Mutating a nanobody against aminodeoxychorismate synthase component 2

The target, aminodeoxychorismate synthase component 2 from Bacteroidota: MNLSEVYHGVSTSIALVQPVSGKSEKLFQGLPERIEVGRYHSWIVIDENFPASLEVTARDEHGYIMALQHKQFDVQGVQFHPESVLTPDGETIMRNWLR

The starting nanobody: QVQLVESGGGSVQAGGSLRLSCAASGYTFSIAMMGWFRQAPGKEREGVAALSRDGRYTYYADSVKGRFTVSLDNAKNTVYLQMNSLKPEDTALYYCAALQLGFFGRSPPDFPGYWGQGTQVTVSA

Numbering is sequential along each chain. All structures and binding outcomes here are computed, not measured.

The site has three parts. A target helix carrying Met94, Trp97 and Leu98 meets the binder's CDR loops and framework. A target strand pairs through Val78 with the CDR3 backbone, and the target's loop residue Glu83 faces CDR2. Each trial mutates the incumbent, the best design so far.

Trial 1. When L99N/R106K is introduced into the starting design, predicted binding declines sharply. No reliable pose emerges. In CDR3, Leu99 lay against the target's Gln76 and Trp97, while Arg106 only grazed the target. Putting a polar amide beside Trp97 is the likelier cause, though the two mutations are not separated.

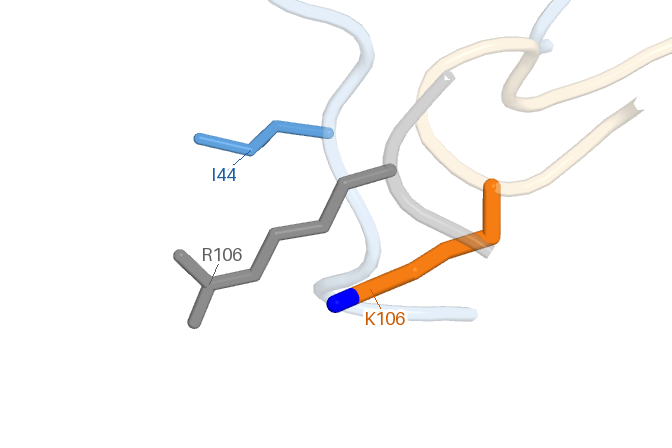
R106K near the target's Ile44, with the variant laid onto the earlier pose (old side chain gray, new one orange, target residues blue). Each close-up shows one of several predicted models, with close polar atoms joined by dashes; the text counts only contacts that most of the models share.

Trial 2. In the computation, S52V/R106Q leaves binding about unchanged. Val52 in CDR2 rests on the target's Glu83 and Met94, which serine only brushed, and Gln106 makes no lasting contact. Small gains and losses elsewhere may cancel. The starting design stays.

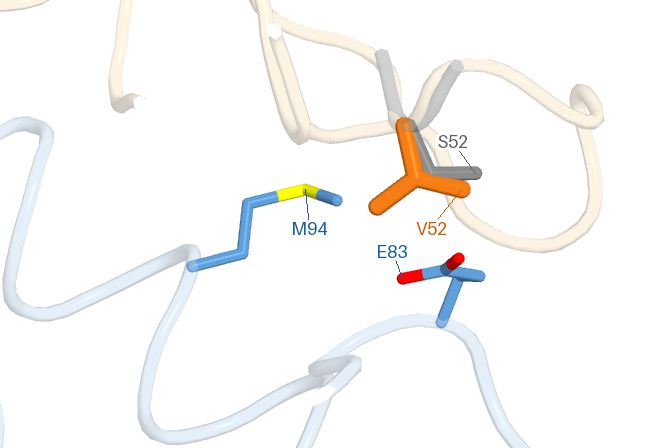
S52V with the target's Glu83 and Met94.

Trial 3. With Y59F/Y114F introduced, predicted binding is greatly improved, and both mutations carry forward. Phe59 in CDR2 keeps tyrosine's contacts with the target's Glu91, Met94 and Arg95 but loses Leu98. Position 114 in CDR3 has no steady contact before or after. Shedding a hydroxyl may ease burial against the helix, but the contacts do not explain so large a gain.

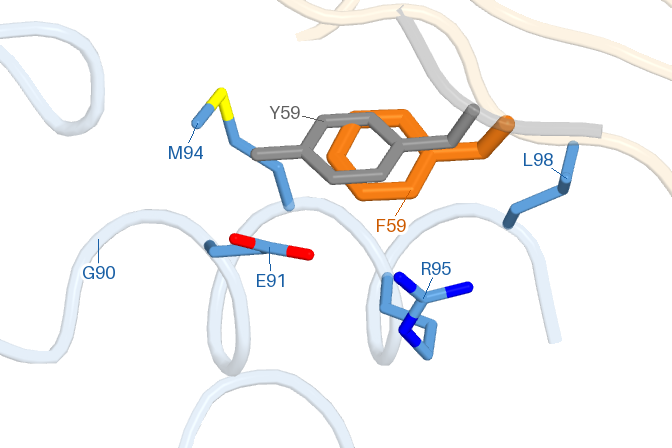
Y59F with the target's Glu91, Met94, Arg95 and Leu98.

Trial 4. Binding with M33S/R56G is expected to be far worse than the incumbent's. Ser33 in CDR1 still reaches the target's Met94 and Trp97, but offers less nonpolar surface than methionine. Gly56 gives up arginine's hydrogen bond to the backbone of the target's Glu83. Either loss could matter.

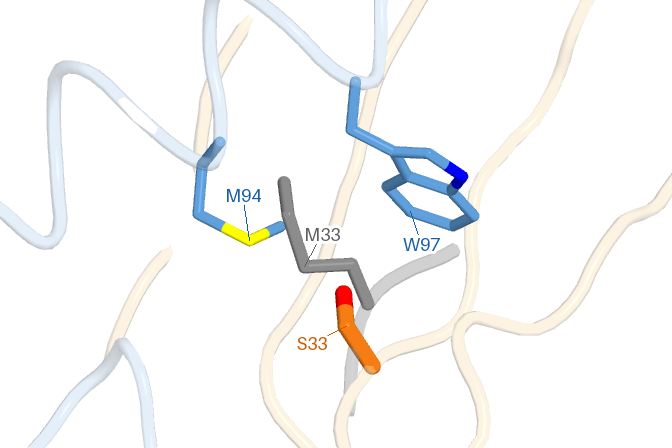
M33S with the target's Met94 and Trp97.

Trial 5. For F29L/F59L, the prediction is reduced binding. Position 29 in CDR1 stays clear of the target, and Leu59 touches the same helix residues as phenylalanine. The pose shifts, however, and the binder's Phe103 leaves the target's Val45. The helix may prefer a broad ring, or Phe29 may support its own loop.

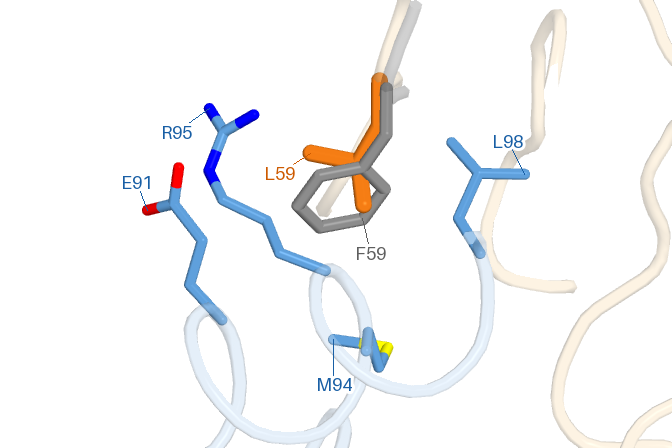
F59L with the target's Glu91, Met94, Arg95 and Leu98.

Trial 6. Y57L/L99F brings a large predicted loss of affinity. Leu57 in CDR2 keeps the target's Glu83 and Met94 and adds Gly90 and Glu91. Phe99 keeps Trp97 but trades Gln76 for Leu27, Val78 and Pro82. The binder shifts and loses the backbone hydrogen bond from its Gln100 to the target's Val78, suggesting that extra bulk disturbs the strand pairing.

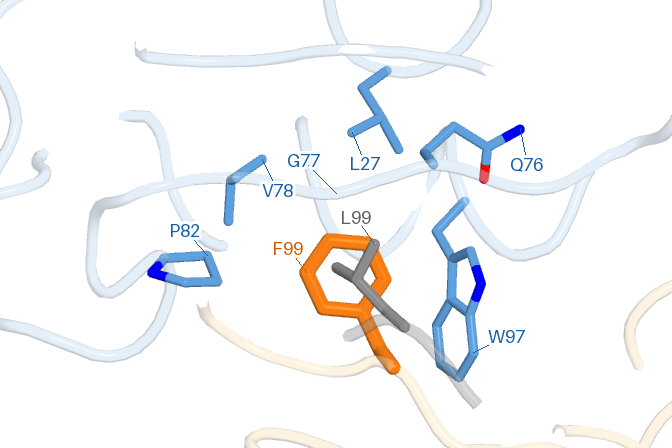
L99F with the target's Leu27, Gln76, Val78, Pro82 and Trp97.

Trial 7. When L99S/F104L is introduced, modelled binding falls steeply. The complex has no dependable pose, so new contacts cannot be read. Phe104 in CDR3 had no steady contact, so suspicion falls on small, polar serine replacing leucine against the target's Trp97.

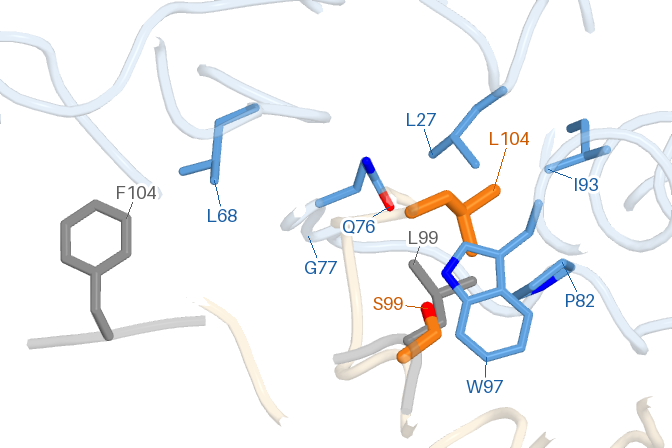
L99S and F104L, laid onto the earlier pose, near the target's Leu68, Gln76 and Trp97.

Trial 8. A32L/F104D is predicted to strengthen binding, and this variant becomes the incumbent. In CDR1, Ala32 touched the target's Pro82, whereas the longer Leu32 reaches His81. The binder's Leu101 also gains the target's Gln79. Asp104 makes no steady contact and may suit solvent better than phenylalanine, so either mutation could contribute.

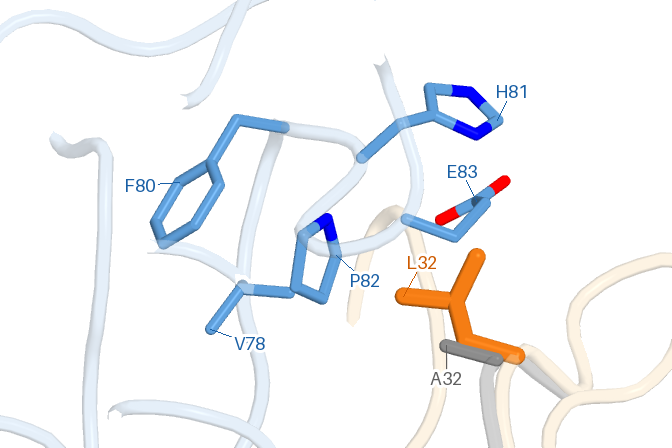
A32L with the target's Phe80, His81 and Pro82.

Trial 9. With Y57T/F59Y, predicted binding is greatly weakened. Thr57 keeps the target's Met94 but loses Glu83, and Tyr59 loses Glu91. The binder's Arg56 also drops its hydrogen bond to Glu83. The result agrees with trial 3 in suggesting phenylalanine at 59, although shortening residue 57 could also account for it.

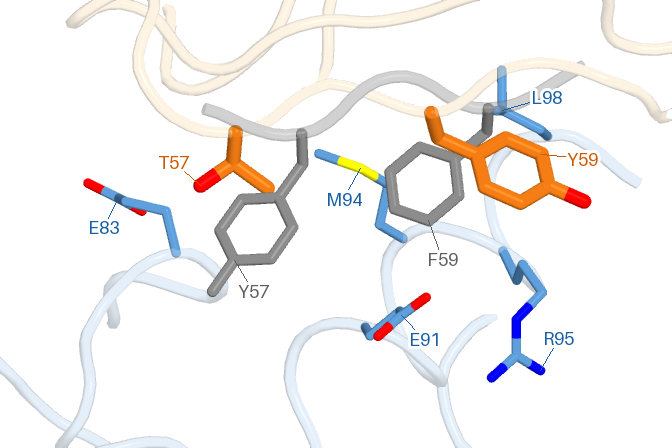
Y57T and F59Y with the target's Glu83, Glu91, Met94 and Arg95.

Trial 10. Binding with L99T/L101F is computed to be far poorer than the incumbent's. No trustworthy pose is found. Threonine is shorter and more polar than the leucine beside the target's Trp97. Leu101 in CDR3 lay against the target's Trp43, Gln79 and Phe80, where a ring may not fit.

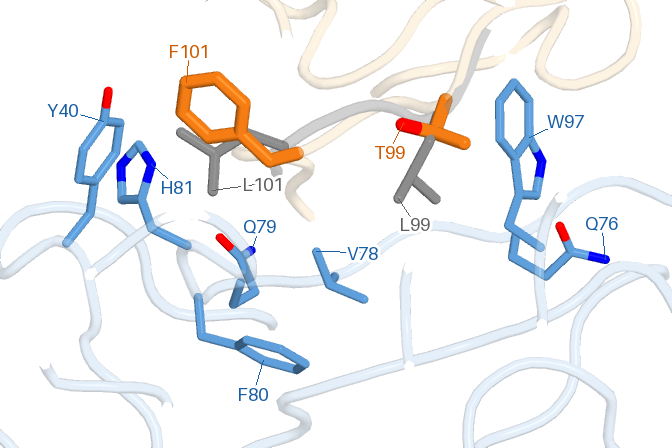
L99T and L101F with the target's Gln76, Gln79, Phe80 and Trp97.

Trial 11. For M33H/A97L, the predicted call is much reduced binding. His33 hydrogen-bonds to the target's Glu83 and keeps Met94 but leaves Trp97. Leu97 in CDR3 only skims that tryptophan, which the smaller alanine packed against. The pose moves, and new polar contacts apparently cannot repay the poorer fit around Trp97.

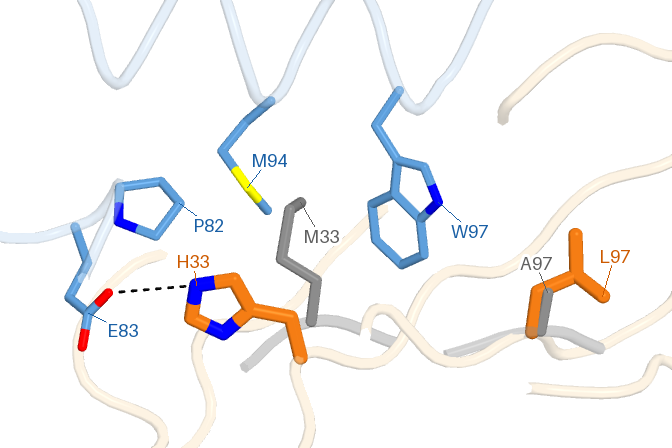
M33H and A97L with the target's Pro82, Glu83, Met94 and Trp97.

Trial 12. L99F/F103H registers as a predicted affinity loss. Phe99 again keeps the target's Trp97 and loses Gln76, this time reaching Leu27, Val78 and Ile93. In CDR3, Phe103 covered the target's Leu54, Leu68, Val75 and Gly77, while His103 makes only a backbone hydrogen bond to Gln79. Crowding at 99 or lost nonpolar packing could be responsible.

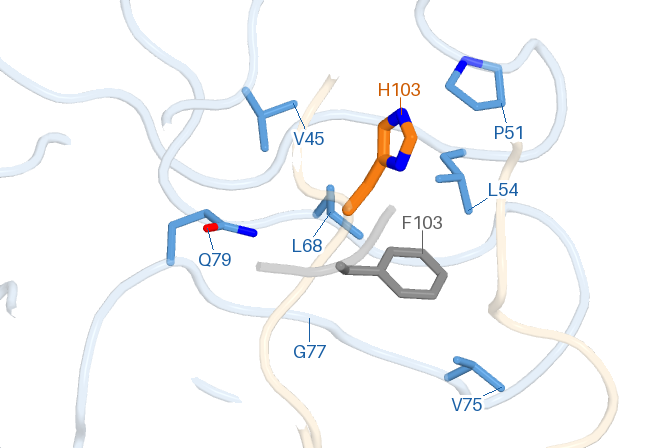
F103H with the target's Leu54, Leu68, Val75, Gly77 and Gln79.

Trial 13. When G35A/A98K is introduced, predicted binding declines. Ala35 in CDR1 presses on the target's Trp97, which glycine scarcely met, while position 98 in CDR3 remains marginal. The binder's Phe37, Ala50 and Ala97 all lose Trp97, so even one added methyl may push the ring from its seat.

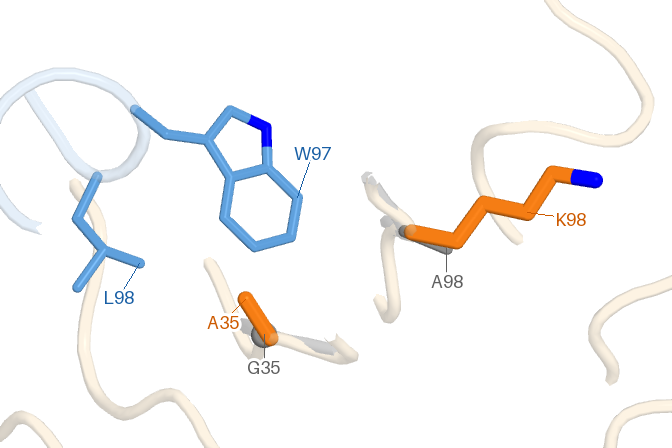
G35A and A98K with the target's Trp97 and Leu98.

Trial 14. The computation has D54T/G102I strengthening binding, and both mutations are kept. In CDR2, Asp54 placed a negative charge near the target's Glu83. Thr54 removes that likely repulsion and hydrogen-bonds to the glutamate, as the binder's Ser52 now does, though Arg56 lets go. Ile102 in CDR3 preserves glycine's backbone bond to the target's Val78 and adds packing on Val45, Ala67, Leu68 and strand residues up to Gln79. Both changes plausibly help.

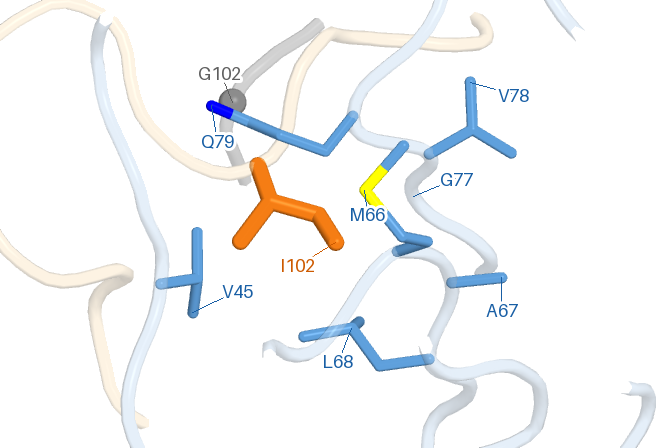
G102I with the target's Val45, Ala67, Leu68, Val78 and Gln79.

Trial 15. With L32N/L99S, modelled binding is severely weakened. Asn32 gives up leucine's packing on the target's His81 and Pro82 for glancing contacts. Ser99 still touches Trp97 but no longer Gln76. Both mutations replace a nonpolar side chain with a polar one, probably loosening the fit.

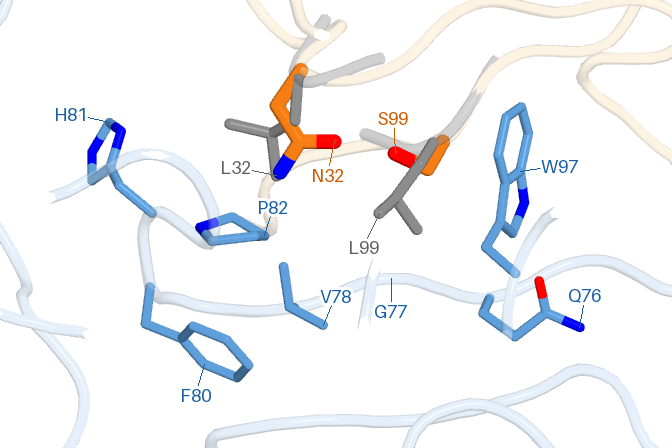
L32N and L99S with the target's Gln76, His81, Pro82 and Trp97.

Trial 16. Binding with Y57R/F103H is expected to be about equal to the incumbent's. Arg57 keeps the target's Met94 and forms a salt bridge with Glu91, but loses Glu83. His103 loses the backbone hydrogen bond to the target's Gln79. Phe103 had already left the nonpolar patch where Ile102 now sits, which may make it easier to replace. The incumbent stays.

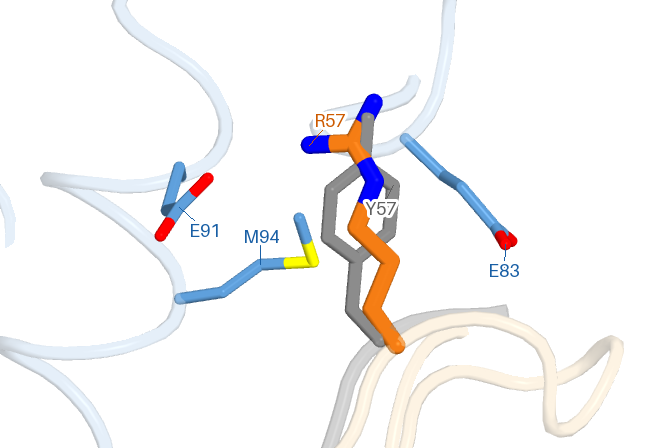
Y57R with the target's Glu83, Glu91 and Met94.

The best design comes from trial 14 and carries A32L/D54T/Y59F/G102I/F104D/Y114F. It is predicted to bind far better than the start, with a confidently modelled interface.

Its sequence: QVQLVESGGGSVQAGGSLRLSCAASGYTFSILMMGWFRQAPGKEREGVAALSRTGRYTFYADSVKGRFTVSLDNAKNTVYLQMNSLKPEDTALYYCAALQLIFDGRSPPDFPGFWGQGTQVTVSA

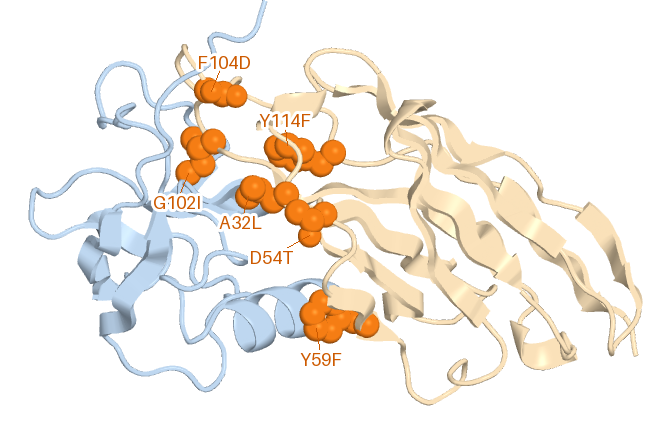
The final complex, with the target pale blue, the binder pale orange and side chains that differ from the start as orange spheres.

The predictions favor a snug, nonpolar seat for the target's Trp97, formed by the binder's Met33, Phe37, Ala50, Ala97 and Leu99. Every variant replacing Leu99, whether with a polar residue or phenylalanine, fares worse, as do those enlarging Gly35 or Ala97. Mutations always came in pairs, so these single-position preferences are inferences.

Along the target's helix, the models favor Phe59 and a long side chain at binder position 57, either tyrosine or arginine. At the strand, they favor intact backbone pairing with the target's Val78, with the binder's Ile102 covering Val45 and Leu68. Beside the target's His81 and Pro82, they favor leucine at binder position 32, and around Glu83, neutral hydrogen-bond donors such as the binder's Ser52 and Thr54. They suggest avoiding negative charge next to Glu83, and added polarity or bulk around Trp97.